User: The target is major tail protein: MAKVFNVYKKDGSKVLTEVTSPAKITGLLADKTYPKGEFQVSAIEEGKAESEKVDIPEFKTQALIVDPPVEPSETA

The starting nanobody is: QVQLVESGGGLVQAGGSLRLSCAASGSISSIIEMGWYRQAPGKQRELVAAIYSSGTTKYADSVKGRFTISRDNAKNTVYLQMNSLKPGDTAVYYCNLLGTYDSTLNEYWGQGTQVTVSS

Modelled complex:
Amino acid sequence: MAKVFNVYKKDGSKVLTEVTSPAKITGLLADKTYPKGEFQVSAIEEGKAESEKVDIPEFKTQALIVDPPVEPSETA
Amino acid sequence: QVQLVESGGGLVQAGGSLRLSCAASGSISSIIEMGWYRQAPGKQRELVAAIYSSGTTKYADSVKGRFTISRDNAKNTVYLQMNSLKPGDTAVYYCNLLGTYDSTLNEYWGQGTQVTVSS
Repeated sequence: MAKVFNVYKKDGSKVLTEVTSPAKITGLLADKTYPKGEFQVSAIEEGKAESEKVDIPEFKTQALIVDPPVEPSETA
Repeated sequence: QVQLVESGGGLVQAGGSLRLSCAASGSISSIIEMGWYRQAPGKQRELVAAIYSSGTTKYADSVKGRFTISRDNAKNTVYLQMNSLKPGDTAVYYCNLLGTYDSTLNEYWGQGTQVTVSS
């Protein structure tokens, strides 16, 4: 039961190709709200043609977790 | 992590009705689609009905006019009203959710609920 997904930007360019879940959409900024339709998703099930693209609703990326400060290593 | 909890399956005579429910809980930023798939013994899994975030619905031809999908957005719960059931509707019905959390796209499946339609 191998279902895979394509993720597209609104300009039609593909940002993820035939990925399995879970799949991280790369290149996104942290702590940012992406509007509905900035990305679309389609699915491919085994033996079937790619589905219609569906808008991804508005979503917000999480803020970065800042690692605890590390004392500078003094790289001279 | 998202958990899907299904209920409402069982044994029913042909011509009868059942209502399936599926509640989603856990870490969800947005839901793209929720729906129901079914798989009968020896057959491939097939889409039964889906409802998108827009409210748009989609149905398999074999159930159109007999099944109705609906969603309670406040509870992240989807329902499948199954009327005029036929023995050919006998299958395990799976709840399905496609959504996002943070920047991650995830698909989730329920464990399935058996629907058996006797003749």

Reply: All structures and binding outcomes here are in silico predictions, not measurements.

User: Numbering each chain sequentially, what does p.Ser29Thr/p.Ser30Thr/p.Ser103His do to the nanobody?

Reply: In CDR1, Ser29 grazes target Lys60 and Ser30 rests on target Pro57. CDR3's Ser103 hydrogen-bonds to target Lys24, pairs backbones with Ile25 and touches Leu28. The variant underperforms in silico. His103 trades the Lys24 bond for target Phe59 and Thr61 contacts. Its bulk may fit poorly, but no swap is isolated.

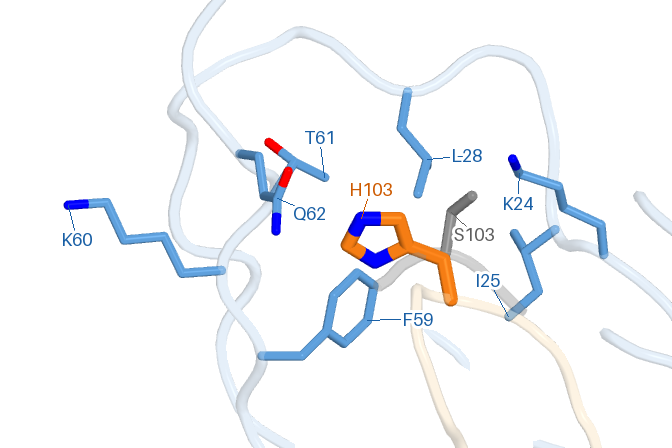
Binder p.Ser103His (old side chain gray, new orange) with target residues in blue, including Lys24, Phe59 and Thr61. In every panel, a dashed line is a polar contact in that particular model; the description keeps to bonds found in a majority of the models.

User: What about p.Ile32Val in CDR1?

Reply: Ile32 sits against target Val41, Ile56 and Pro57. The swap is computed to be neutral. Valine keeps only Ile56, suggesting that a smaller hydrophobic group suffices.

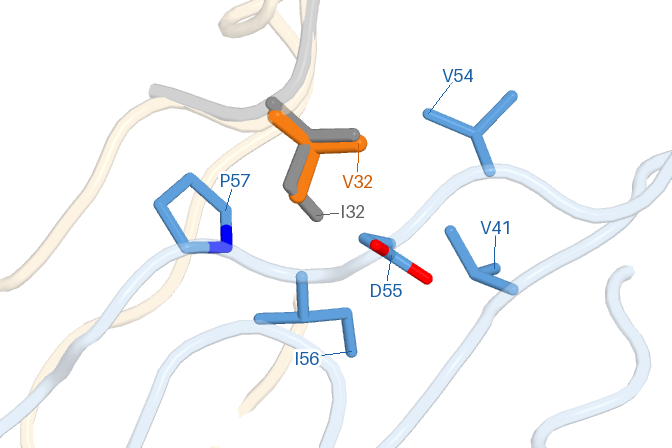
Binder p.Ile32Val with target Val41, Ile56 and Pro57.

User: And p.Tyr101Ser/p.Leu105Met/p.Glu107Asp in CDR3?

Reply: Tyr101 touches target Gln62, Leu105 meets target Phe5 and Ala23, and Glu107 forms a salt bridge with target Lys3. The predicted effect is negative. Met105 adds target Val7 and Val41, but Ser101 loses Gln62 and the shorter Asp107 loses the bridge. Either loss could contribute.

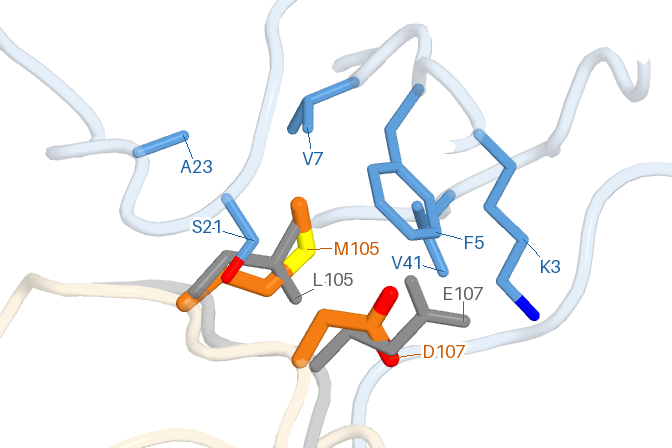
Binder p.Leu105Met/p.Glu107Asp with target Lys3, Phe5, Val7 and Val41.

User: How does p.Ser30Asn/p.Ser53Arg/p.Asp102Pro fare?

Reply: Ser30 contacts target Pro57, which CDR2's Ser53 only brushes, and CDR3's Asp102 hydrogen-bonds to target Gln62's backbone. This step is predicted to destabilize the complex. Asn30 bonds to target Glu58's backbone and Arg53 reaches Pro57, but proline cannot keep the Gln62 bond, which may outweigh those additions.

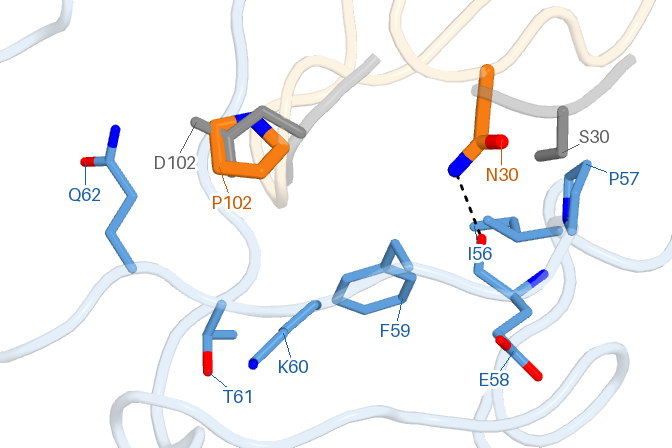
Binder p.Ser30Asn/p.Asp102Pro with target Pro57, Glu58 and Gln62.

User: What about p.Ser103Val?

Reply: Ser103 bonds to target Lys24 and Ile25 beside Leu28. Predicted binding is essentially unchanged. Valine keeps the backbone pairing and nestles against target Lys24, Leu28 and Thr61, so packing may replace the lost hydrogen bond.

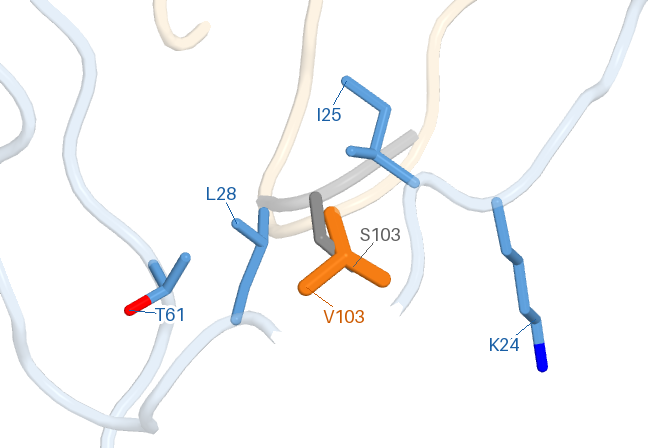
Binder p.Ser103Val with target Lys24, Ile25, Leu28 and Thr61.

User: And p.Ser29Ala?

Reply: Ser29 only skims target Lys60. The variant performs comparably in silico. Alanine makes no lasting contact, so the hydroxyl seems dispensable.

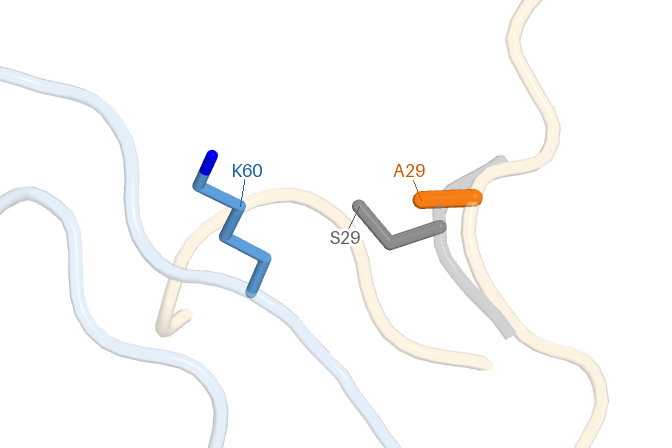
Binder p.Ser29Ala with target Lys60.

User: What happens with p.Ile32Trp?

Reply: Ile32 occupies the hydrophobic patch of target Val41, Ile56 and Pro57. The predicted loss is large. The binder cannot be placed reliably, leaving its contacts unknown; tryptophan is probably too big here.

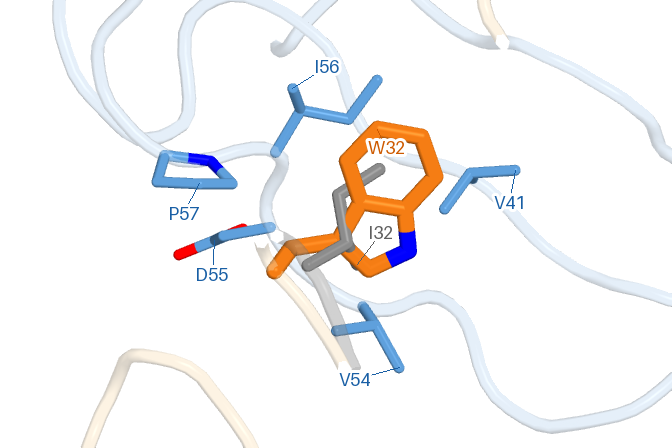
Binder p.Ile32Trp with target Val41, Ile56 and Pro57.

User: And p.Leu98Val/p.Asn106Ser/p.Glu107Gln in CDR3?

Reply: Leu98 touches target Phe5, Asn106 engages target Ser21 and Pro22, and Glu107 pairs with target Lys3. The combination is computed to be unfavorable. Val98 keeps Phe5, Ser106 makes little contact, and uncharged Gln107 loses the salt bridge. That charge may matter, although binder Glu33 now pairs with Lys3 and the swaps cannot be separated.

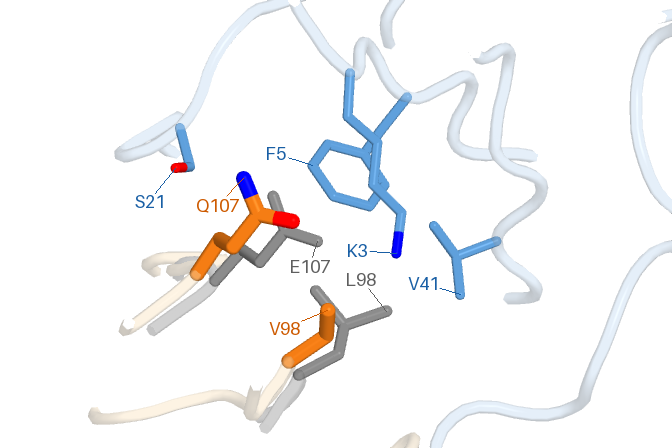
Binder p.Leu98Val/p.Glu107Gln with target Lys3, Phe5 and Ser21.

User: What does p.Ile31Leu do?

Reply: CDR1's Ile31 hardly reaches target Pro57. The predicted effect is neutral. Leucine stays equally peripheral, which probably explains the tolerance.

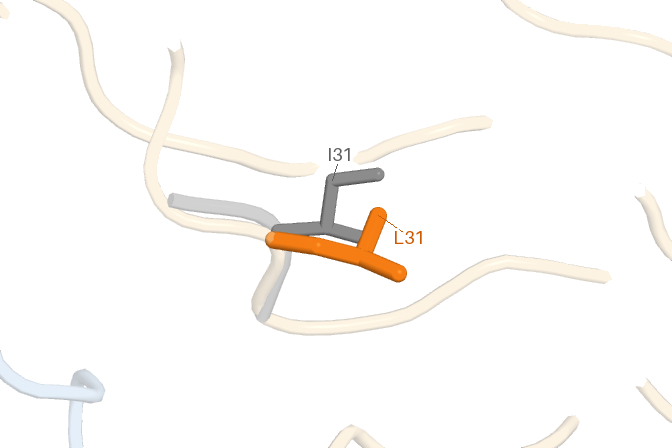
Binder p.Ile31Leu, with no target residue near enough to draw.

User: How about p.Thr100Ile?

Reply: CDR3's Thr100 lies at the fringe of target Ile56 and Phe59. The variant outperforms in silico and becomes the parent sequence. Isoleucine presses against both, and replacing a hydroxyl with hydrocarbon likely buries this nonpolar surface better. Elsewhere, binder Ser30 gains a bond to target Glu58, while binder Leu105 leaves target Phe5 and binder Asn106 loosens from target Ser21 and Pro22.

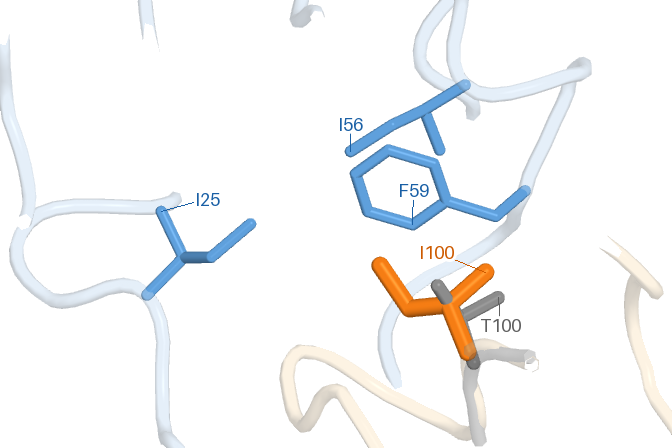
Binder p.Thr100Ile with target Ile25, Ile56 and Phe59.

User: And p.Tyr52Glu in CDR2?

Reply: Tyr52 leans on target Val54. The swap is predicted to stabilize the complex and is carried forward. Glutamate touches the same valine without a new salt bridge, so the contacts do not explain the gain.

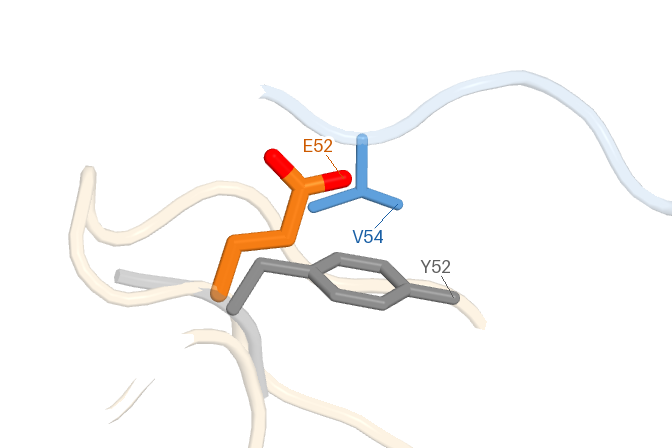
Binder p.Tyr52Glu with target Val54.

User: What about p.Ser103Thr?

Reply: Ser103 still bonds to target Lys24 and Ile25 and touches Leu28. The variant roughly matches the parent sequence in silico and is not kept. Like valine, threonine exchanges the Lys24 bond for packing against target Lys24 and Thr61, apparently an even trade.

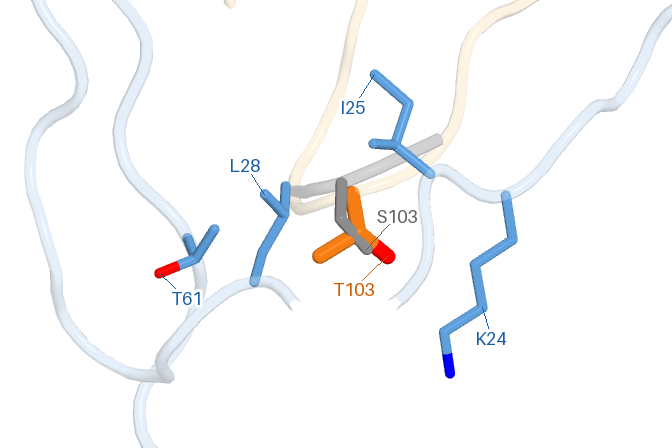
Binder p.Ser103Thr with target Lys24, Ile25, Leu28 and Thr61.

User: And p.Gly99Arg/p.Ser103Thr/p.Leu105Ile together?

Reply: In CDR3, Gly99 has no stable partner, Ser103 has those same contacts, and Leu105 only pairs backbones with target Ala23. This step brings a predicted gain and becomes the parent sequence. Both backbone pairings persist, Thr103 touches target Leu28 and Thr61, and Ile105 adds target Val41 and Ile56. Since threonine alone is neutral, isoleucine's hydrophobic packing is a plausible cause, though Arg99 could contribute despite lacking a steady contact.

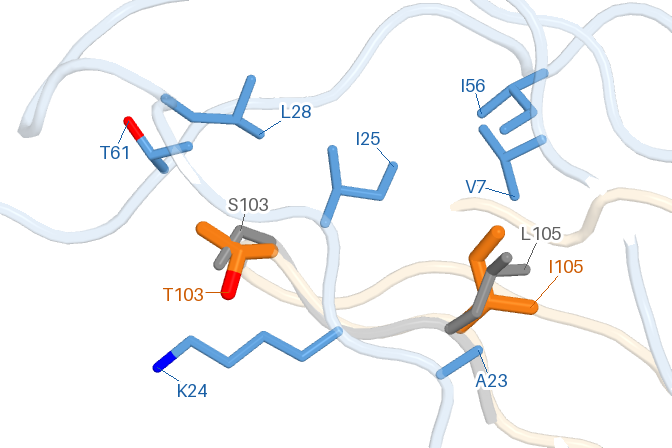
Binder p.Ser103Thr/p.Leu105Ile with target Ala23, Ile25, Ile56 and Thr61.

User: What does p.Asn106Ser do alone?

Reply: Asn106 now only brushes target Ser21 and Pro22. The computed effect is negligible. Serine is similarly distant, suggesting that this side chain contributes little.

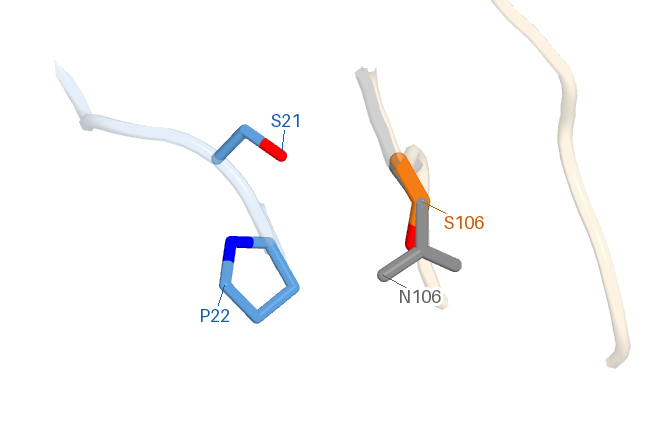
Binder p.Asn106Ser with target Ser21 and Pro22.

User: How does p.Asp102Thr fare?

Reply: Asp102 lies against target Gln62 and bonds to its backbone. The swap is computed to be unfavorable. Threonine loses both interactions and merely grazes target Phe59 and Lys60, implying that aspartate helps anchor the loop.

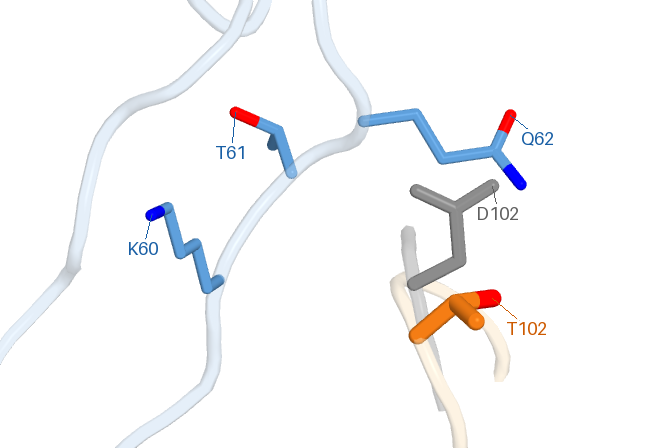
Binder p.Asp102Thr with target Lys60, Thr61 and Gln62.

User: And p.Leu98Phe?

Reply: Leu98 rests against target Phe5. The predicted effect is strongly negative. Phenylalanine touches target Lys3 and Phe5, but binder Ile105 loses target Val41 and binder Glu107 loses Phe5. The larger ring probably pushes its neighbors out of place.

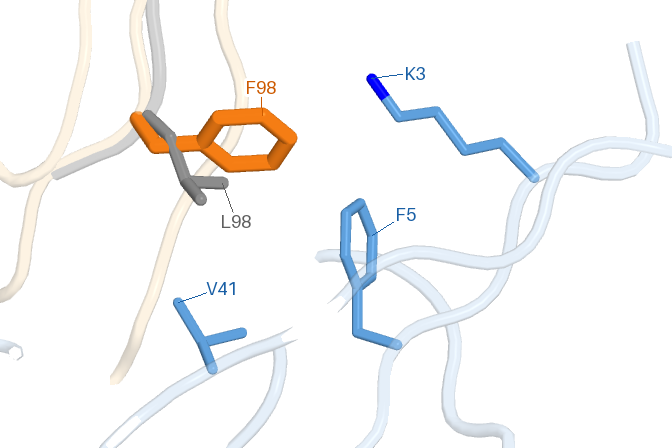
Binder p.Leu98Phe with target Lys3, Phe5 and Val41.

User: Which design comes out best?

Reply: The one carrying p.Tyr52Glu/p.Gly99Arg/p.Thr100Ile/p.Ser103Thr/p.Leu105Ile, which far outperforms the start in silico: QVQLVESGGGLVQAGGSLRLSCAASGSISSIIEMGWYRQAPGKQRELVAAIESSGTTKYADSVKGRFTISRDNAKNTVYLQMNSLKPGDTAVYYCNLLRIYDTTINEYWGQGTQVTVSS

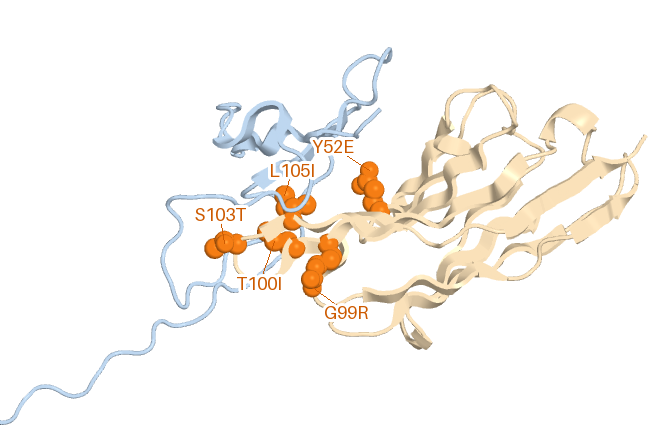
The final complex, with the target pale blue, the binder pale orange and changed side chains as orange spheres.

User: What does this target want from a binder?

Reply: The predictions favor a CDR3 whose backbone at 103 and 105 pairs with target Ile25 and Ala23, with medium-sized aliphatic side chains at binder 32, 98, 100 and 105 covering target Phe5, Val41, Ile56 and Phe59. They also favor polar anchors: binder Asp102 to target Gln62 and, less certainly, binder Glu107 to target Lys3. Glutamate is preferred over tyrosine at binder 52, for unclear reasons. Framework Tyr37, Gln44 and Arg45 add modelled polar contacts that no swap tests.

Binder positions 29, 31 and 106 tolerate conservative swaps, and 103 accepts serine, valine or threonine. The predictions argue against removing the polar anchors and, above all, against bulky aromatic rings at 32 or 98.